# A nanobody against an MqsR family toxin

The target is a type II toxin-antitoxin system MqsR family toxin from a Hydrogenedentes bacterium.

Target sequence: MEKRRAHYDLARAKHLIRQGAFRVTTVALSCARRDFAITDARRIAEIVLTLSSTQLHKSMTTIADPRVWQDVYHGNVYGIDAYIKIQIANETTVIISFKELEHD

Starting nanobody, numbered sequentially along its chain: QVQLVESGGGLVQVGGSLRLSCVVSGSIGKDYILGWYRQAPGKRREMVADIGDSGFAIYAGSVKGRFTISRDNAKKTSYLQMNNVKPEDTGVYYCRLLDGRTYWGQGTQVTVSS

The two are predicted to dock like this:
Amino acid sequence: MEKRRAHYDLARAKHLIRQGAFRVTTVALSCARRDFAITDARRIAEIVLTLSSTQLHKSMTTIADPRVWQDVYHGNVYGIDAYIKIQIANETTVIISFKELEHD
Amino acid sequence: QVQLVESGGGLVQVGGSLRLSCVVSGSIGKDYILGWYRQAPGKRREMVADIGDSGFAIYAGSVKGRFTISRDNAKKTSYLQMNNVKPEDTGVYYCRLLDGRTYWGQGTQVTVSS
Repeated sequence: MEKRRAHYDLARAKHLIRQGAFRVTTVALSCARRDFAITDARRIAEIVLTLSSTQLHKSMTTIADPRVWQDVYHGNVYGIDAYIKIQIANETTVIISFKELEHD
Repeated sequence: QVQLVESGGGLVQVGGSLRLSCVVSGSIGKDYILGWYRQAPGKRREMVADIGDSGFAIYAGSVKGRFTISRDNAKKTSYLQMNNVKPEDTGVYYCRLLDGRTYWGQGTQVTVSS
């Protein structure tokens, strides 16, 4: 399922990051290294802090569990358009995807 | 509109020191990342250092231990302290701001001479 509005409040997601309550998935770390030469999870979280709500692209449910929503932002990292996907789970901001935006 | 103005570039002797400044003007958010990039003649622009709002800094391997990035959030300014400079540090140094979007300064020349 998809919707054109955020499922999670971005201000709350950022607040959790500032409190240290964040996690970057292994896939997001690998893609960040591949696409942006970023190897540090703290820097990835700090880039999420730079996002604004107007950069929201969509929210979508996972294939594995249609009750779980993830918010997709289109950011700009070092001049490159970026696909950044986050969720809030267990009072923790989880950065699910962090990769170059594919232009189809 | 957001503008970035670099200053402090110039001629410096090998082994010497130089301090670059970048002042941000215009309307920006609270959480932004400031950085310094450089471009040597005939080469691609490369990252030198950047620093997040919390003060966490990342450096290129070629400058670790010699360069220090810092920021003064009240003045919206980033600084690059360049110590023990080498000929390979010669180039145009660009300030960069990431605030959901990427902004660049016009650059300041650093020339390392023997």

Every structure and every change in binding described here is a computer prediction, and none has been measured.

## CDR3 and CDR1 near the target's L49 and T50

We begin in the binder's CDR3 with D99->S, replacing an aspartate that only grazes the target's T50. Predicted affinity rises, and this mutant becomes our template, the design on which we build. The serine grazes T50 too, so the contacts do not explain the gain. Perhaps it helps to shed a charge that has no partner across the interface.

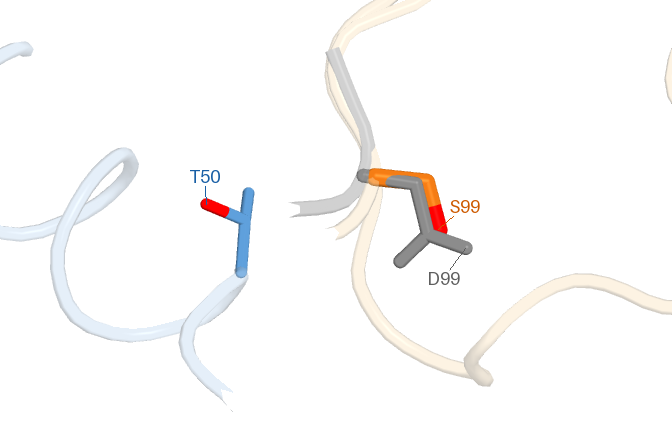
D99->S beside the target's T50, with the old side chain in gray, the new one in orange and the target in blue. Dashes in these pictures mark polar contacts in a single prediction; the text counts only contacts that most of the models share.

Now take D31->G in CDR1. This aspartate forms a salt bridge with the target's R18 and rests against its L49. The mutation is predicted to be severely damaging, and the template stands. The mutant has no reliable bound pose. Glycine gives up both contacts and makes the loop more flexible, and any of these changes could contribute.

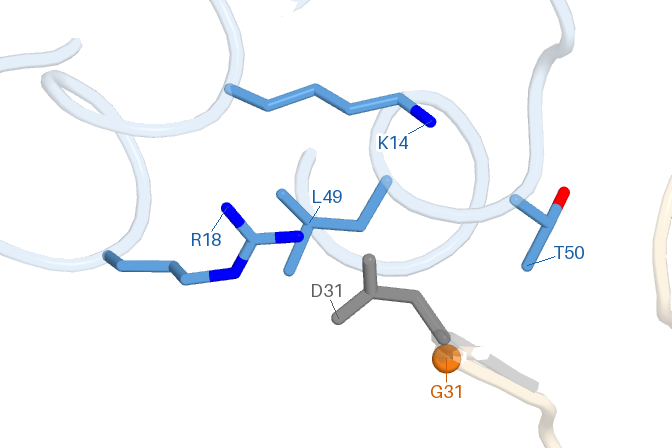
D31->G with the target's K14, R18, L49 and T50.

## CDR2 and the target's D40 to E46 stretch

In F56->Y, we replace a ring that lies against the target's D40, R42 and E46, while the backbone at this position hydrogen-bonds to R43. The mutant outperforms the template in silico and takes its place. Tyrosine keeps those contacts and adds a hydrogen bond to D40. Nearby, the binder's S54 gains a hydrogen bond to R42, though its I33 loses contact with R43. A ring with a polar tip probably suits such a charged surface.

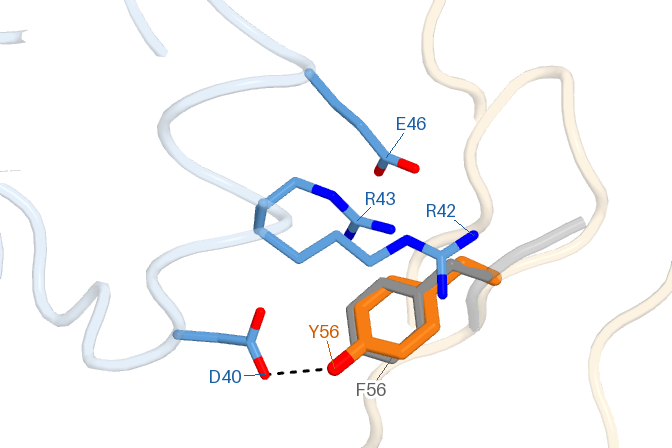
F56->Y with the target's D40, R42, R43 and E46.

Stay at that position for Y56->I, which exchanges the ring and its hydrogen bond to the target's D40 for a branched aliphatic group. Predicted affinity falls, so we keep tyrosine. Isoleucine touches only R42. The binder's Y37 picks up the target's Y78, but its D50 and S54 each lose a hydrogen bond, and its I58 leaves D40. The broad ring seems to steady its neighbors in a way that hydrophobicity alone cannot.

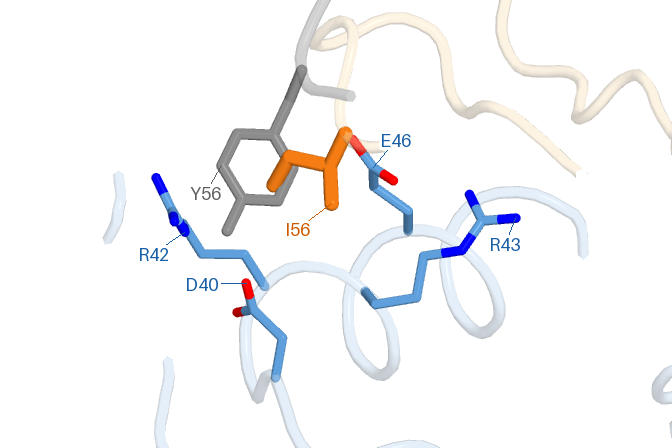
Y56->I with the target's D40, R42, R43 and E46.

What about D50->G? The binder's D50 makes a salt bridge to the target's R43 and a hydrogen bond to its Y78. Predicted affinity is far lower, and we discard the mutant, which cannot be placed on the target with confidence. One carboxylate engages two separate stretches of the target chain, and glycine presumably leaves both without a partner.

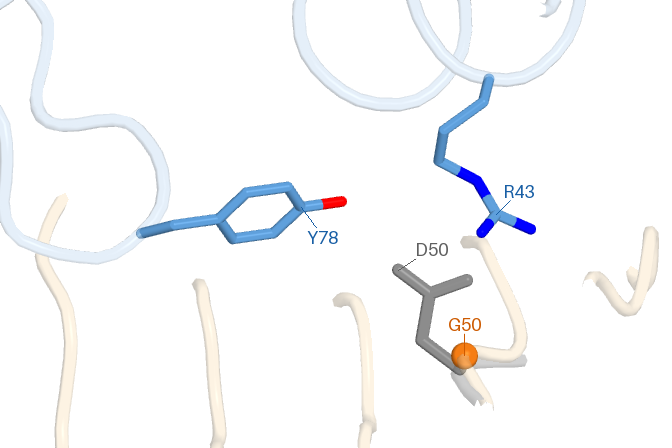
D50->G laid onto the earlier design's pose, with the target's R43 and Y78.

Two residues along, G52->N adds a side chain where the binder only brushes the target's R43 and E46. This is expected to hurt a great deal, so glycine stays. No dependable pose emerges. There may be no room for a side chain here, or the loop may need a backbone shape that glycine adopts most easily.

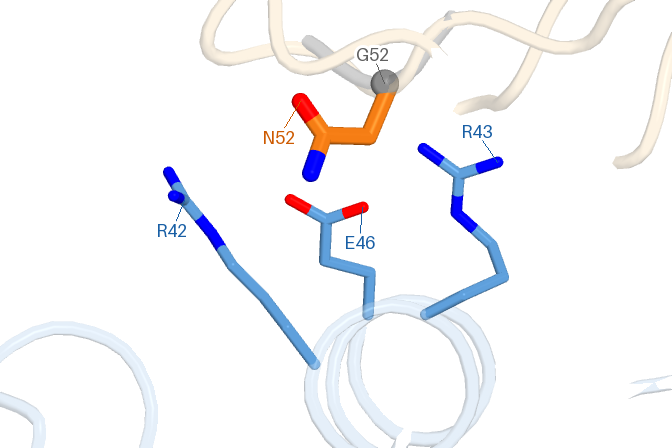
G52->N laid onto the earlier design's pose, with the target's R42, R43 and E46.

Its neighbor D53 has no consistent contact with the target, and we look at D53->T. The mutation is predicted to be advantageous and joins the template. Threonine makes no consistent contact either, so the cause appears indirect. It could involve the shape of CDR2, or the removal of a negative charge in the general vicinity of the target's E46.

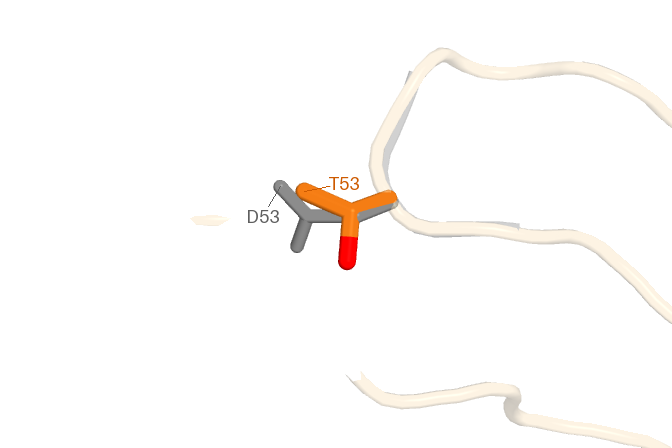
D53->T, with no target residue close enough to be drawn.

## CDR1 and CDR2 against the target's helices

With I33->Y we turn to a CDR1 side chain nestled against the target's E46, I47 and T50. The mutant underperforms badly in silico and is set aside. Its binding pose is uncertain. Isoleucine fits closely against this helix, and a long, rigid ring is probably too much for the space.

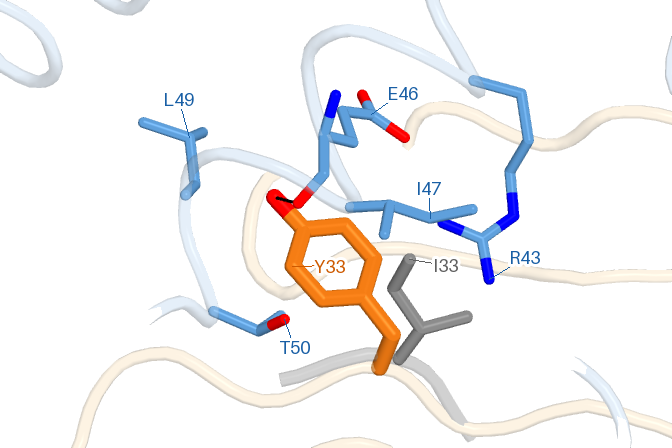
I33->Y with the target's R43, E46, I47, L49 and T50.

D50->Q puts a neutral amide in place of the carboxylate that holds the target's R43 and Y78. Predicted affinity falls steeply, and the template keeps its aspartate. Again we have no trustworthy pose. Glutamine can form hydrogen bonds, but it is longer and uncharged, which suggests that polarity alone is not enough here.

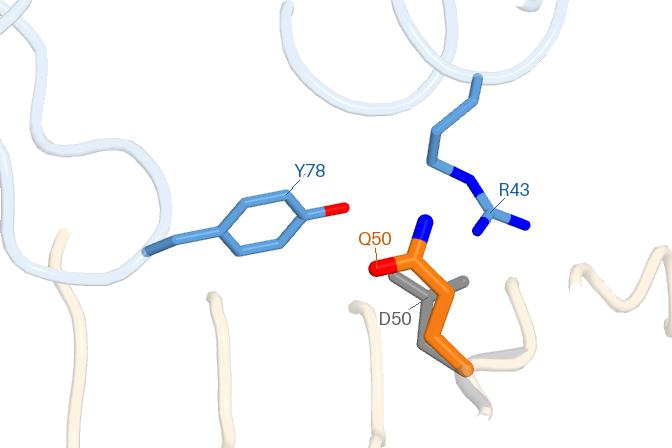
D50->Q laid onto the earlier design's pose, with the target's R43 and Y78.

G52->V tries a small hydrophobic side chain at the glycine that skims the target's R43 and E46. It is predicted to be highly damaging and is not kept. The mutant finds no convincing pose. Valine and asparagine differ in chemistry yet fare alike, so the likely problem is having a side chain of that size here at all.

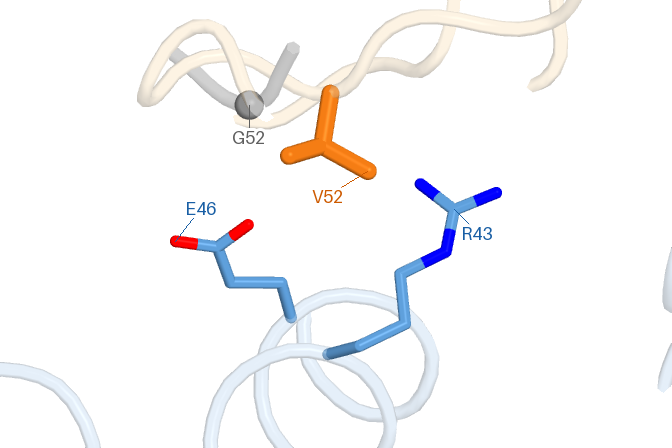
G52->V with the target's R43 and E46.

In D50->W, the binder's largest possible side chain replaces the aspartate paired with the target's R43 and Y78. Predicted affinity is much lower, and the template is unchanged. The pose is once more unresolved. Tryptophan could in principle stack on arginine or tyrosine, but it fares no better than the template's other replacements at this site suggest. What glycine, glutamine and tryptophan all lack is a short, negatively charged side chain.

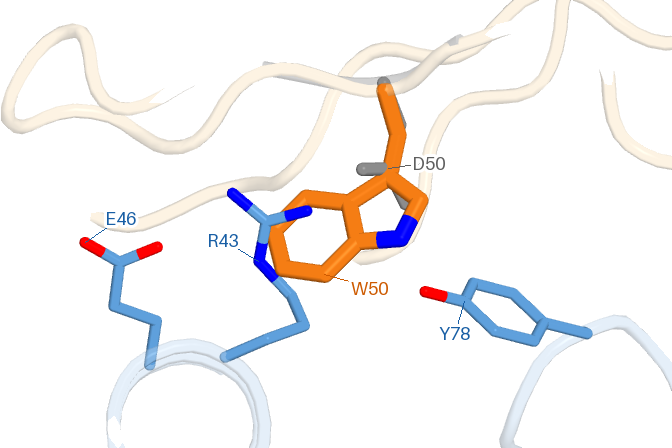
D50->W laid onto the earlier design's pose, with the target's R43, E46 and Y78.

Back in CDR1, K30->R changes a lysine that sits close to another positive charge, the target's R18. Predicted affinity is higher, and we carry the arginine forward. The like charges remain close, but the new side chain now packs against R18. Flat guanidinium groups can stack despite their charge, especially with an acid such as the binder's D31 nearby, and that may explain the gain.

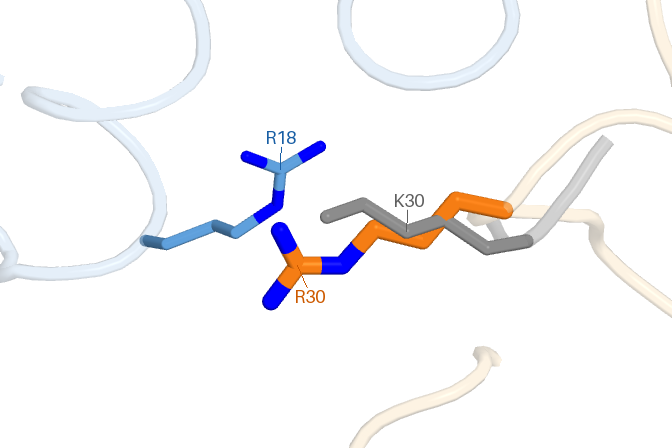
K30->R beside the target's R18.

I51->E puts an acid in CDR2 at a residue that has only glancing contact with the target's R43. The mutation is expected to hurt severely, and we leave it behind. The glutamate instead grazes the target's R33, and the binder's I58 loses contact with D40, suggesting a shifted pose. In nanobodies this isoleucine usually points into the core, so a charge here may disturb the support for CDR2.

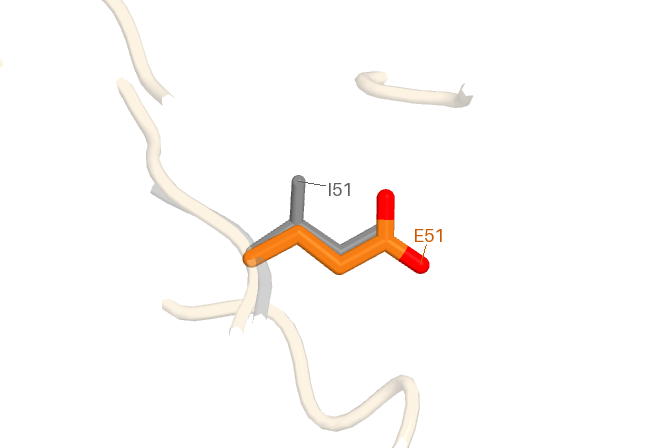
I51->E with the old binder laid onto the new pose, and no target residue close enough to be drawn.

## CDR3 along the target's T50 and N76 to Y78

At the base of CDR3, R96->L replaces an arginine that leans on the target's Y78. This mutant outperforms the template in silico and becomes the new one. Leucine keeps the Y78 contact. The binder's L98 gains contacts with V77 and Y78, and its G100 gains a backbone hydrogen bond to T50, while I33 and L98 stop packing against T50. A smaller, uncharged side chain plausibly lets CDR3 settle onto this hydrophobic patch.

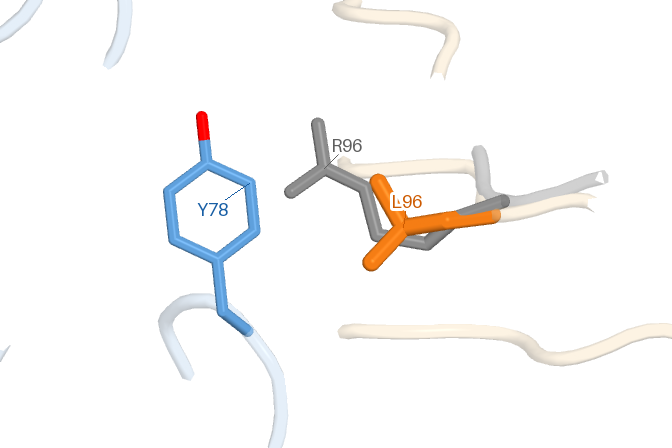
R96->L beside the target's Y78.

R101->L makes the same exchange further along the loop, where the arginine just reaches the target's N76. It is predicted to be tolerated, with no clear gain, so we retain arginine. Leucine is equally peripheral. The binder's I33 and L98 regain T50, and its T102 adds a backbone hydrogen bond to N76. In return, I33 loses E46, L98 loses V77 and G100 loses a hydrogen bond to T50. These shifts seem to cancel.

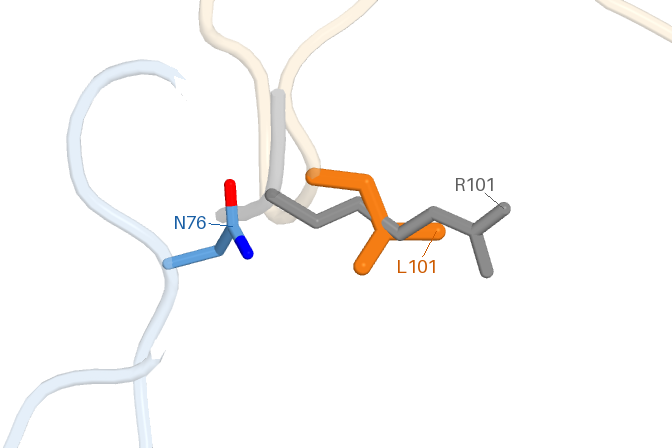
R101->L beside the target's N76.

S99->A removes the hydroxyl from the serine that lightly touches the target's T50. Predicted affinity is essentially unchanged, and serine stays. Alanine makes the same faint contact. The earlier gain at this position therefore probably comes from losing aspartate, with little owed to the serine hydroxyl.

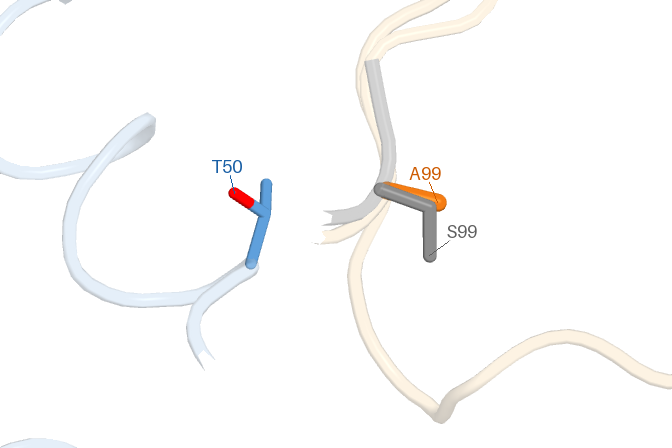
S99->A beside the target's T50.

## Side chains across the three loops

In CDR2, S54->E replaces a serine that hydrogen-bonds to the target's R42 and E46. The mutant performs about as well as the template in silico and is not adopted. Glutamate loses both bonds and hardly reaches R42, while the binder's I33 regains T50. Those hydrogen bonds may be worth little, as is common where water can take their place.

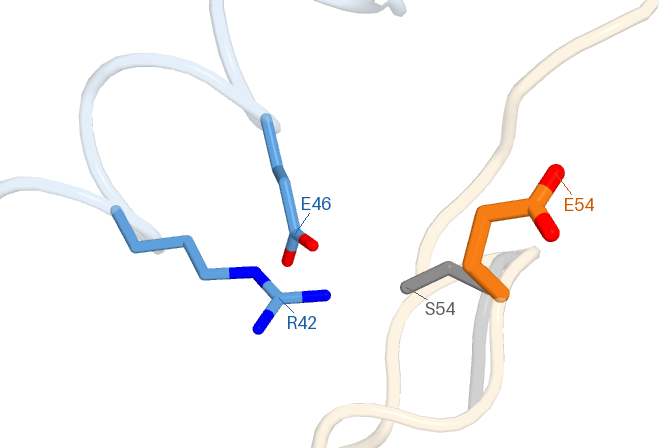
S54->E with the target's R42 and E46.

In CDR3, L96->I moves the branch point of the side chain lying against the target's Y78. Predicted affinity holds about level, and we keep leucine. Isoleucine also packs on Y78. The binder's I33 regains T50, while its G100 loses backbone hydrogen bonds to T50 and N76. Either medium-sized aliphatic shape appears to serve.

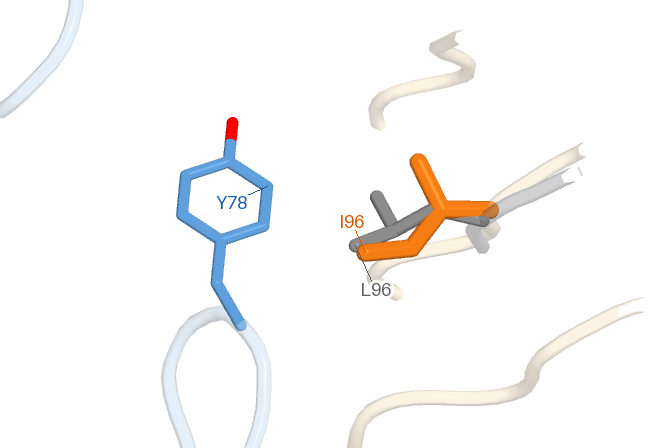
L96->I beside the target's Y78.

In CDR1, Y32->R replaces a ring that has only marginal contact with the target's T50. Predicted affinity falls sharply, and the template keeps tyrosine. Arginine touches T50 just as lightly, but the binder's R30 loses its packing on R18, and its Y56 loses E46. The ring may hold CDR1 in shape, or another positive charge may be unwelcome near R30 and the target's R18.

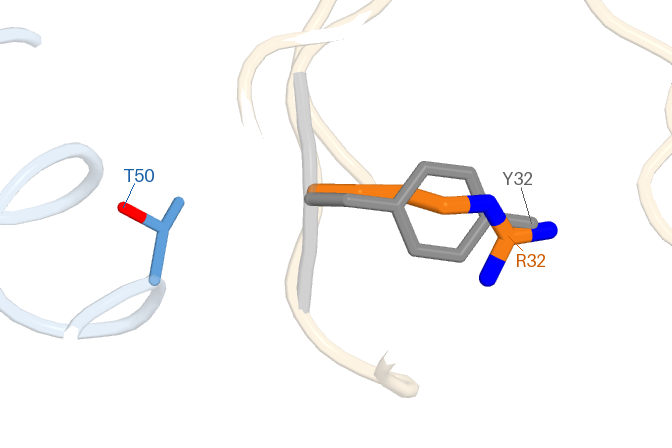
Y32->R beside the target's T50.

## The whole interface

The best design carries K30->R/D53->T/F56->Y/R96->L/D99->S. Its predicted affinity is far higher than that of the starting nanobody, and its interface is modelled with confidence.

Final sequence: QVQLVESGGGLVQVGGSLRLSCVVSGSIGRDYILGWYRQAPGKRREMVADIGTSGYAIYAGSVKGRFTISRDNAKKTSYLQMNNVKPEDTGVYYCLLLSGRTYWGQGTQVTVSS

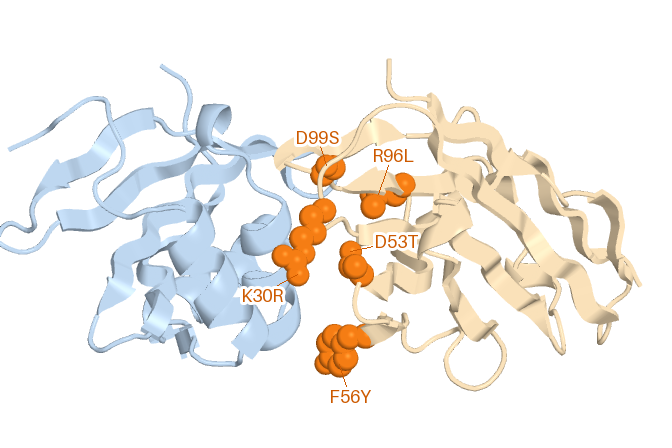
The final complex, with the target in pale blue, the binder in pale orange and the side chains that differ from the start as orange spheres.

So what does this target want from a binder? The predictions favor two well-placed aspartates: binder D31 facing the target's R18, and binder D50 facing its R43 and Y78. Around them, they favor a tyrosine at binder position 56, lying across the target's D40, R42 and E46, and an arginine at 30 against R18. Aliphatic side chains suit the rest, with binder I33 on the target's E46 and I47, and leucine or isoleucine at 96 on Y78. The binder's L98, G100 and T102 complete the modelled CDR3 contact, although none of them is mutated here.

The predictions also favor small, uncharged residues at binder position 99 and threonine over aspartate at 53, while positions 54 and 101 each accept a quite different side chain. They argue against removing either anchoring aspartate, putting a bulky ring at 33, trading the ring at 56 for isoleucine, or filling the space at G52. They also argue against charges in place of the binder's Y32 and I51, two residues that scarcely touch the target but probably support the loops that do.